Substitutions in an antibody Fv against a 2Fe-2S ferredoxin-type protein

The target is a 2Fe-2S ferredoxin-type domain-containing protein from Actinomycetes.

Target sequence: MRVEPLGVTIEVSPGETLIEAAWREGFDWPTVCYGQAQCAVCHVRVLDGVENLAPPESEEGDAIRTLLGARAGRLGEIRLACRLEVTGGAVVEKRGVRRS

Starting Fv, numbered sequentially along each chain: VH: QVQLVQSGAEVKKPGASVKVSCKASGYGFASDVYHWVRQAPGQGLEWMGRIIPKFDLKKYAPRLQDRVTMTRDTSTSTVYMELSSLRSEDTAVYYCARNDKHLKEYWGQGTTVTVSS VL: DVVMTQSPLSLPVTLGQPASISCKSSQSFKYPDVTPLLNWFQQRPGQSPRRLIYWVSRRASGVPDRFSGSGSGTDFTLKISRVEAEDVGVYYCMQMGEDQDTFGQGTRLEIK

All structures and effects described here are computed predictions, and none rests on a binding measurement.

(1) The first mutant combines VH Phe55Arg with VL Thr35Val/Met96Ile. In the parent, meaning the best design so far, VH Phe55 lies against target Glu20, Trp23 and Arg24, VL Thr35 hydrogen-bonds to the target backbone at Thr66 and Leu67, and VL Met96 contacts target Val32 and Cys33. No effect on affinity is expected. VH Arg55 keeps only target Trp23, and VL Ile96 grazes target Val32. VL Val35 retains the backbone bond and packing with target Leu67, which may matter more than the threonine hydroxyl.

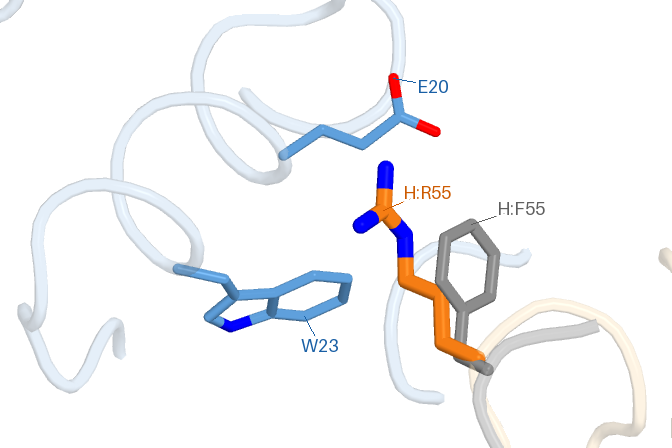
VH Phe55Arg near target Glu20 and Trp23, with the parent overlaid on the new pose, the old side chain gray, the new one orange and target residues blue. The close-ups each come from a single predicted structure, whose polar contacts are dashed; the discussion ignores those that don't recur across predictions.

(2) VH Leu57Trp and VL Tyr31Val/Met96Trp replace residues that touch, respectively, target Trp23, Val32 and Val41, and Val32 and Cys33. The combination is a predicted loss for binding. VH Trp57 adds target Tyr34, VL Val31 keeps only target Val41, and VL Trp96 meets target Cys33 and Gln38. Both VL positions leave target Val32, and VH Val33 and Arg50 each lose an interaction with target Tyr34, suggesting that the added bulk disturbs the fit around this loop.

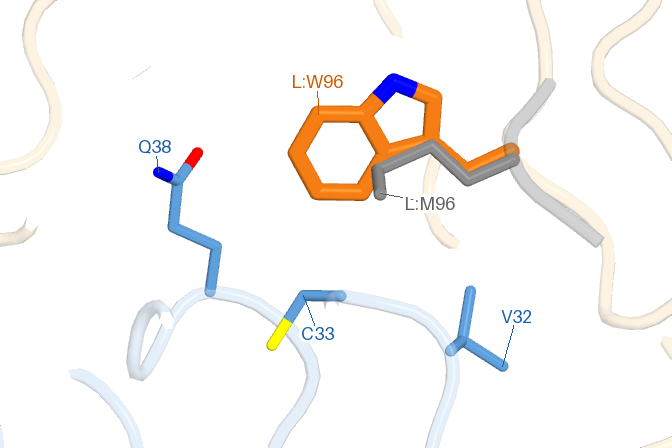
VL Met96Trp with target Val32, Cys33 and Gln38.

(3) VH His102Asn alters a hydrogen-bond partner of target Glu59, and VL Pro32Gln a residue with no stable contact. Following these substitutions, the Fv is predicted to bind as strongly as before. Neither new residue engages the target consistently, so the histidine's bond appears dispensable.

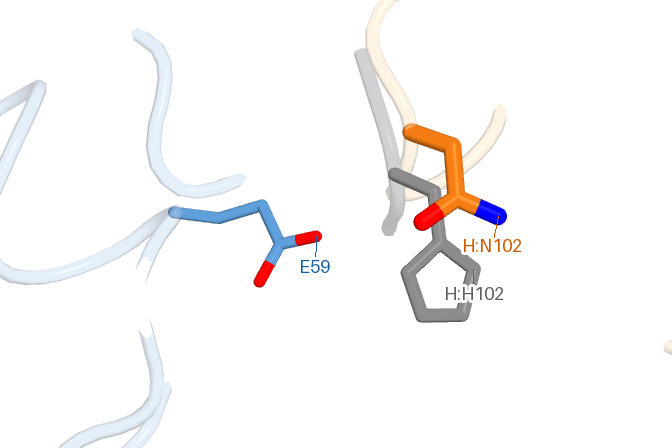
VH His102Asn with target Glu59.

(4) VH Lys101Gln/His102Arg changes CDR-H3, where Lys101 forms a salt bridge with target Glu20 and backbone hydrogen bonds with target Gln36 and Arg83, and His102 bonds to target Glu59. As modelled, the mutant performs like the parent. VH Gln101 keeps the backbone bonds, and VH Arg102 pairs with target Glu59. VH Lys54 takes over the bridge to target Glu20, possibly offsetting the lost charge.

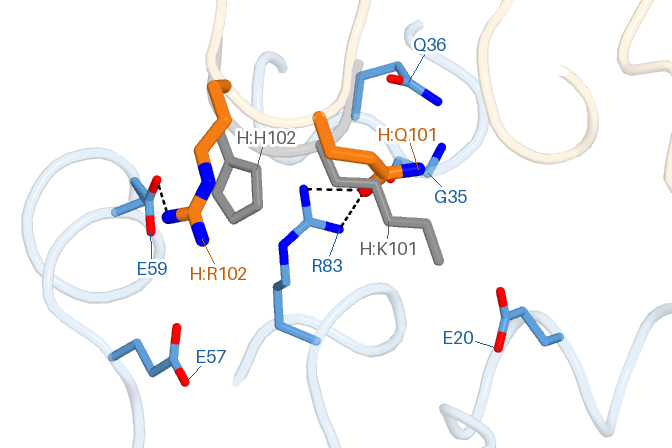
VH Lys101Gln/His102Arg with target Glu20, Gln36, Glu59 and Arg83.

(5) VH Asp32Gly accompanies VL Trp55Arg. The aspartate only brushes target Gln36, whereas the tryptophan bonds to the backbone of target Gln38 and rests against that residue and the helical Asp62, Ala63, Thr66 and Leu67. The predicted effect on affinity is detrimental. VL Arg55 hydrogen-bonds to target Gln38 and Thr66 but packs only against Leu67, and VH Lys101 loses its interactions with target Glu20 and Arg83. A flexible side chain probably cannot replace the broad indole surface, although the glycine may also contribute.

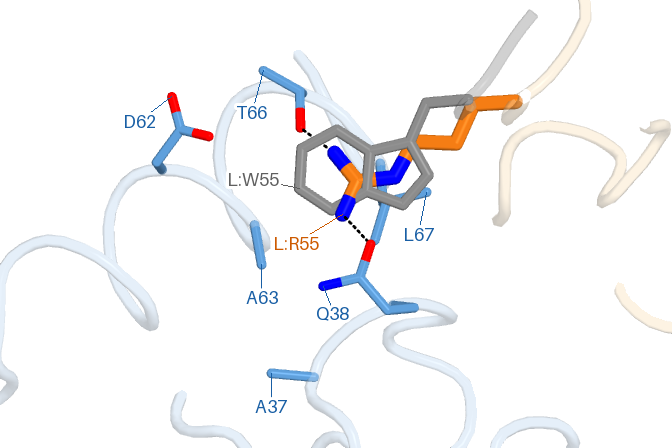
VL Trp55Arg with target Gln38, Asp62, Ala63, Thr66 and Leu67.

(6) VH Leu103Lys is combined with VL Pro32Ala/Arg58Lys. The leucine contacts target Gln38, the proline has no lasting partner, and the arginine forms a salt bridge with target Asp62 and a hydrogen bond with Thr66. The set is predicted to be binding-neutral. VH Lys103 still lies against target Gln38, plausibly through its aliphatic stem. VL Ala32 and Lys58 make only marginal contacts, so the arginine's bonds seem expendable in this setting.

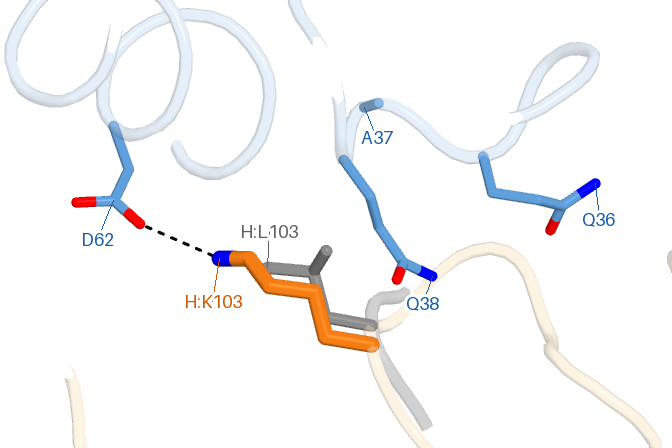
VH Leu103Lys with target Gln36, Ala37, Gln38 and Asp62.

(7) VH Val33Glu/Arg50Trp changes two neighbours of target Tyr34: the valine touches it and target Gln36, while the arginine packs against it and supplies a hydrogen bond. Following this pair, the Fv is predicted to bind far more weakly. The complex cannot be modelled reliably, so the new contacts are unknown. A partly buried carboxylate or a rigid indole could each disrupt the site.

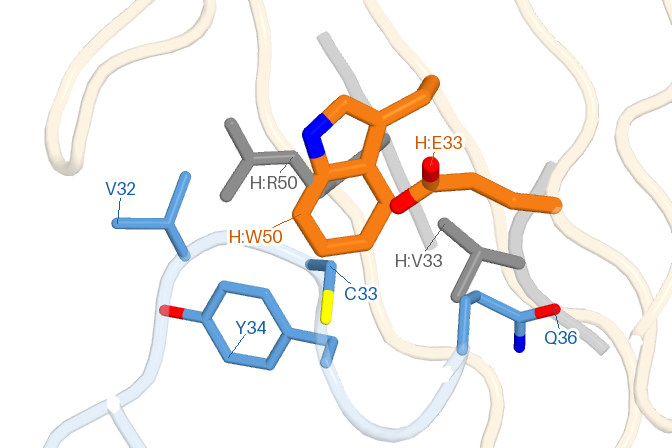
VH Val33Glu/Arg50Trp with target Val32, Cys33, Tyr34 and Gln36.

(8) VH Phe55Gln joins VL Tyr31Ile/Glu98Phe. The phenylalanine covers target Glu20, Trp23 and Arg24, the tyrosine contacts target Val32 and Val41, and the glutamate skims target Val32 and Tyr34. In the prediction, this mutant underperforms the parent. VH Gln55 retains only target Trp23, VL Ile31 only target Val41, and VL Phe98 finds no stable partner. Reduced packing may contribute, but VH Arg55 loses the same contacts in mutant 1 without penalty, leaving the cause unresolved.

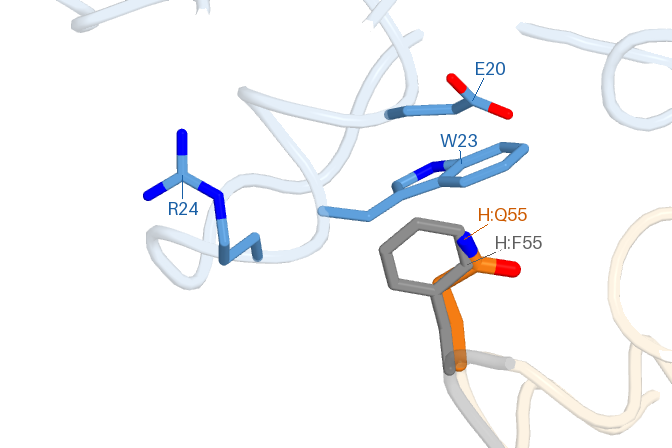
VH Phe55Gln with target Glu20, Trp23 and Arg24.

(9) VL Asp33Val/Gly97Trp replaces an aspartate salt-bridged to target Arg71 and a glycine just within reach of target Val32. No effect on affinity is expected. VL Val33 packs against target Arg71 and gains a backbone hydrogen bond to it, perhaps compensating for the bridge. VL Trp97 remains peripheral despite its size.

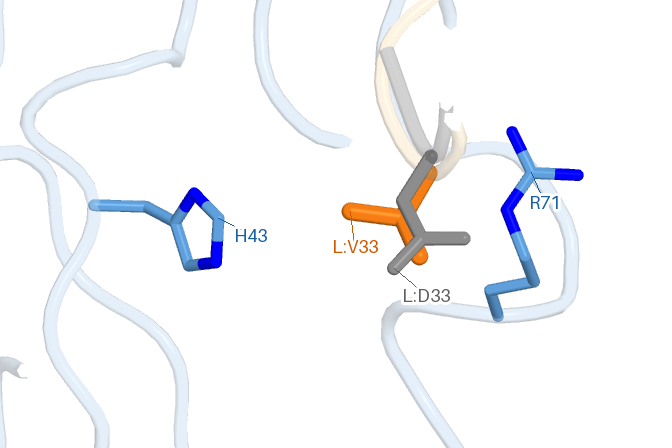
VL Asp33Val with target His43 and Arg71.

(10) VH Asn99Asp/Lys101Arg is combined with VL Thr35Lys. The asparagine grazes target Gln36 and Gln38, the parent lysine engages target Glu20, Gln36 and Arg83, and the threonine bonds to the target backbone at Thr66 and Leu67. The set is a predicted gain for binding and becomes the new parent. VH Asp99 stays marginal, VH Arg101 keeps the same partners while bringing its charge near the likewise positive target Arg83, and VL Lys35 holds only target Leu67. VL Leu37 also reaches that leucine, as it does in mutants 2 and 6. These contacts do not explain the gain.

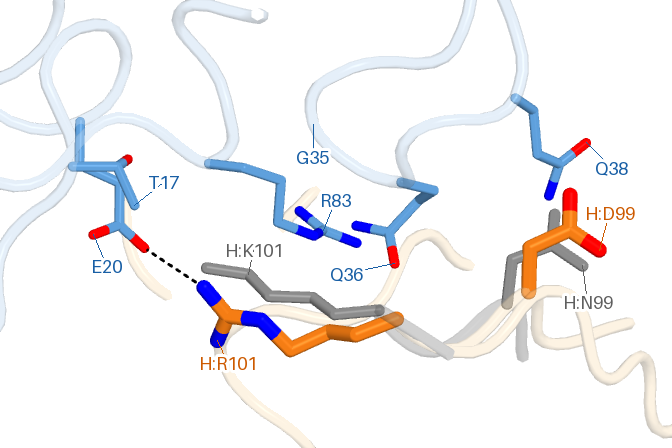
VH Asn99Asp/Lys101Arg with target Glu20, Gln36, Gln38 and Arg83.

(11) VH Leu103Phe and VL Asp33Ser/Gly97Asp alter, respectively, the packing against target Gln38, the bridge to Arg71 and a faint contact with Val32. Following these substitutions, predicted binding is as strong as in the new parent. VH Phe103 maintains the packing, while VL Ser33 and Asp97 touch the target only lightly. The bridge to target Arg71 again appears unnecessary.

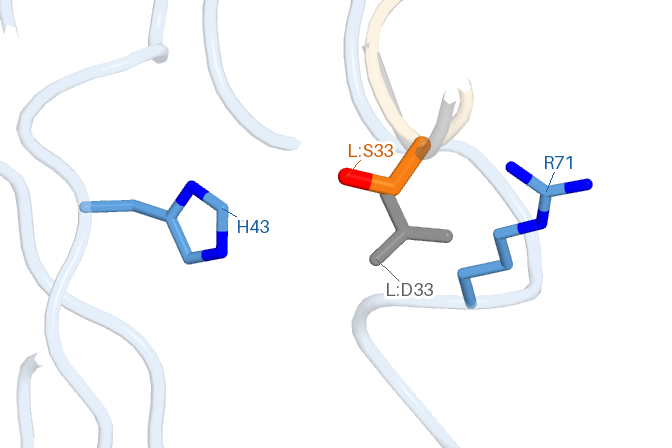
VL Asp33Ser with target His43 and Arg71.

(12) VH His102Lys replaces the partner of target Glu59, and VL Val34Phe a residue loosely bordering target Cys39, Ala40, Val41, Leu67 and Leu68. The mutant is computed to perform like the parent. VH Lys102 forms a salt bridge with target Glu59, and VL Phe34 settles against target Ala40, Val41, His43 and Leu68. VL Leu37 loses target Leu67, which may offset the added packing.

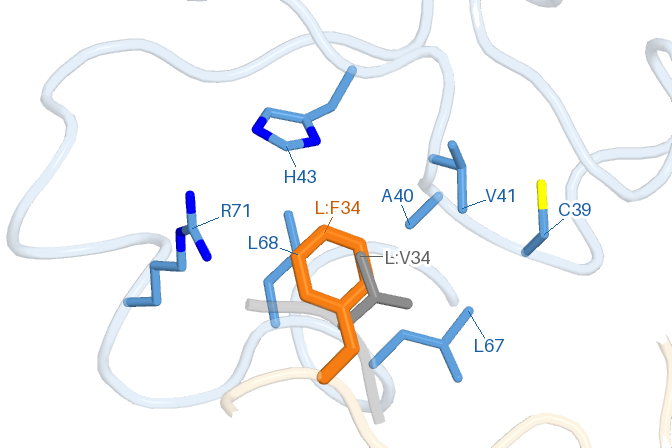
VL Val34Phe with target Ala40, Val41, His43 and Leu68.

(13) VH Ser31Leu/Arg101Tyr accompanies VL Arg58Asn. VH Ser31 has a backbone bond with target Gln36, VH Arg101 engages target Glu20, Gln36 and Arg83, and VL Arg58 holds target Asp62 and Thr66. The expected effect on affinity is detrimental. VH Leu31 keeps its bond and adds packing against target Glu20, but VH Tyr101 retains only target Arg83, and VL Asn58 scarcely reaches target Thr66. Removing two positive charges that face acidic target residues may be more than the interface tolerates at once.

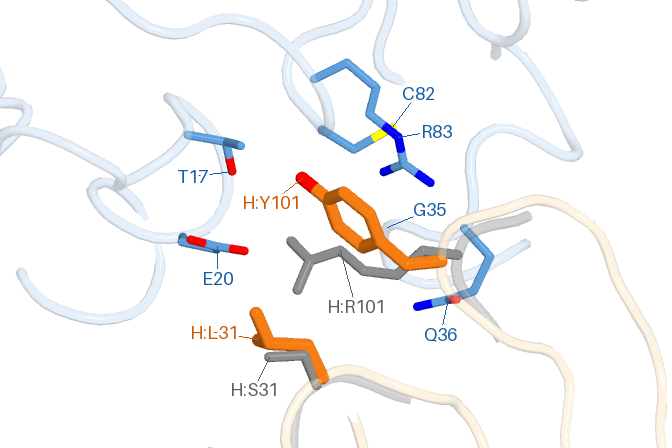
VH Ser31Leu/Arg101Tyr with target Glu20, Gln36 and Arg83.

(14) VH Ile52Arg/Leu103Gly replaces an isoleucine lying against target Trp23 and Tyr34 and a leucine against target Gln38. The pair is a predicted gain for binding and is carried forward into the parent. VH Arg52 preserves both aromatic contacts, bridges to target Glu20 and bonds to the backbone of target Tyr34. VH Gly103 makes little contact, but VH Asp99 and Asp100 now form backbone bonds with target Gln36 in place of VH Ser31 and Arg101, the last also giving up target Glu20. Arginine plausibly suits this site by combining a nonpolar stem with a charged tip, while glycine may let CDR-H3 resettle. Neither is tested alone.

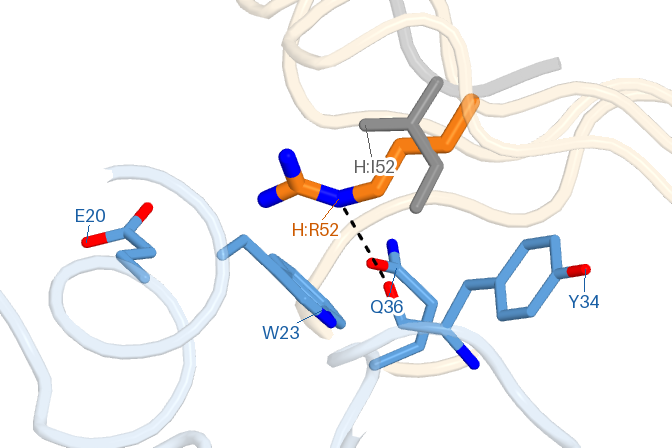
VH Ile52Arg with target Glu20, Trp23, Tyr34 and Gln36.

(15) VH Ser31Met and VL Tyr54Val change a serine now only brushing target Glu20 and Gln36 and a framework tyrosine at the edge of target Gln38. Following both, the Fv is expected to bind as strongly as before. VH Met31 remains marginal and VL Val54 has no stable contact, consistent with minor roles for both positions.

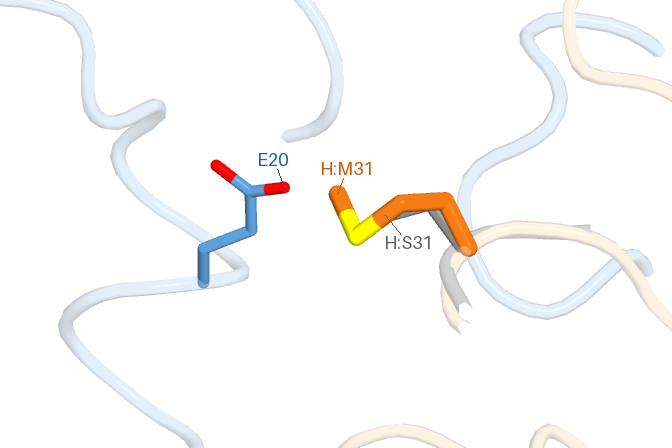
VH Ser31Met with target Glu20.

(16) VH Val33Ile enlarges a residue packed against target Tyr34 and Gln36, and VL Arg58Lys replaces the partner of target Asp62 and Thr66. As modelled, the mutant underperforms the parent. VH Ile33 keeps its contacts, VL Lys58 loses both bonds, and VL Val34 no longer packs against target Leu68. Because VL Arg58Lys is tolerated in mutant 6, crowding by the isoleucine is a plausible cause, although the backgrounds differ.

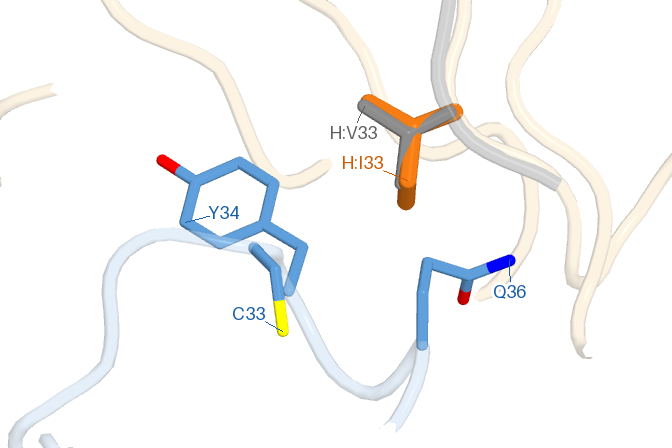
VH Val33Ile with target Cys33, Tyr34 and Gln36.

(17) VH Arg101Lys is paired with VL Val34Ile. The arginine has a backbone bond with target Arg83 and sits near its positive charge, while the valine contacts target Ala40 and Leu68. No effect on affinity is expected. VH Lys101 keeps the bond without the close approach of like charges, and VL Ile34 exchanges target Leu68 for Val41. Either basic residue seems adequate at VH 101 in this parent.

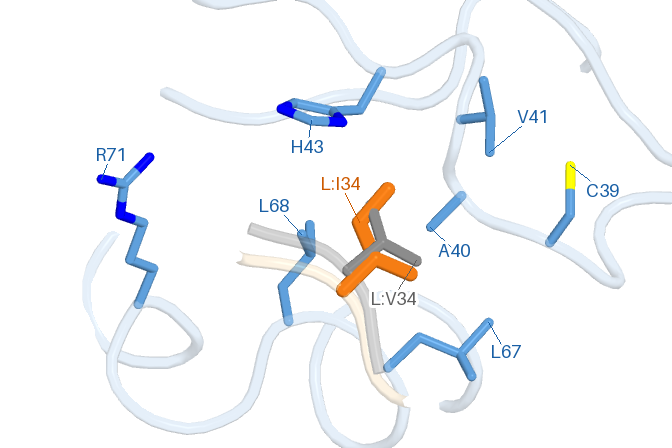
VL Val34Ile with target Ala40, Val41 and Leu68.

(18) VL Tyr31Val/Asp33Leu/Val34Leu changes CDR-L1 residues that contact, respectively, target Val41, Arg71, and Ala40 with Leu68. The set is predicted to be binding-neutral. VL Val31 keeps target Val41, and VL Leu33 moves to target Ala40. VL Leu34 forms a backbone bond with target Leu67 and lies against Leu68, Gly69 and Arg71. The loop appears able to trade one set of contacts for another.

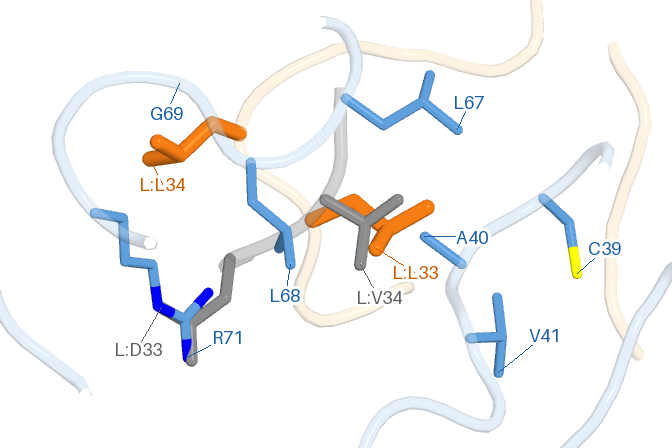
VL Asp33Leu/Val34Leu with target Ala40, Leu67, Leu68, Gly69 and Arg71.

The best design overall is mutant 14, which carries VH Ile52Arg/Asn99Asp/Lys101Arg/Leu103Gly and VL Thr35Lys. It is predicted to be far better than the starting Fv, and its interface is modelled with confidence.

Final sequence: VH: QVQLVQSGAEVKKPGASVKVSCKASGYGFASDVYHWVRQAPGQGLEWMGRIRPKFDLKKYAPRLQDRVTMTRDTSTSTVYMELSSLRSEDTAVYYCARDDRHGKEYWGQGTTVTVSS VL: DVVMTQSPLSLPVTLGQPASISCKSSQSFKYPDVKPLLNWFQQRPGQSPRRLIYWVSRRASGVPDRFSGSGSGTDFTLKISRVEAEDVGVYYCMQMGEDQDTFGQGTRLEIK

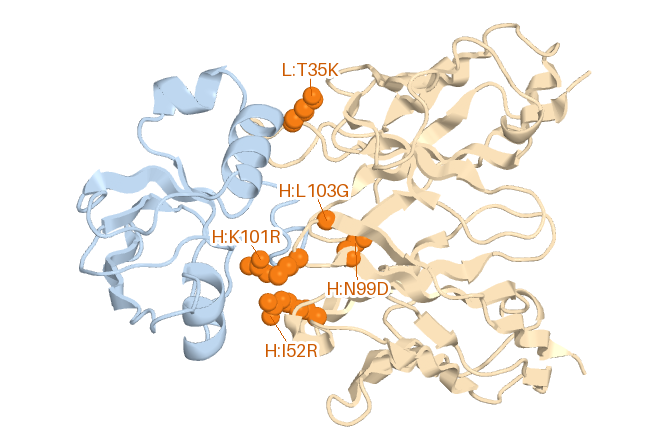
The final complex, with the target pale blue, the Fv pale orange and side chains that differ from the start as orange spheres.

Against this target, the predictions favor a close VH fit around target Trp23, Tyr34 and Gln36. A compact VH Val33 and a long VH Arg50 pack against the tyrosine, and hydrophobic VH Phe55 and Leu57 cover the tryptophan. VH Arg52, favored together with VH Gly103, touches both rings while pairing with target Glu20. CDR-H3 holds target Gln36 and Arg83 through backbone bonds, with aspartates at VH 99 and 100 and either arginine or lysine at VH 101.

On VL, the predictions favor the broad aromatic Trp55 between target Gln38 and the helix bearing Thr66 and Leu67. VL Lys35 adds a backbone bond to that helix, VL Arg58 pairs with target Asp62, and nonpolar VL Leu37 and Met96 cover target Val32. VH 102 and VL 33, 34 and 97 accept varied side chains without predicted benefit.

The changes to avoid, each seen only in combination, are charge or extra bulk at VH 33, tryptophan at VH 50, VH 57 or VL 96, loss of the VL Trp55 ring, joint loss of the rings at VH 55 and VL 31, and joint removal of the positive charges at VH 101 and VL 58.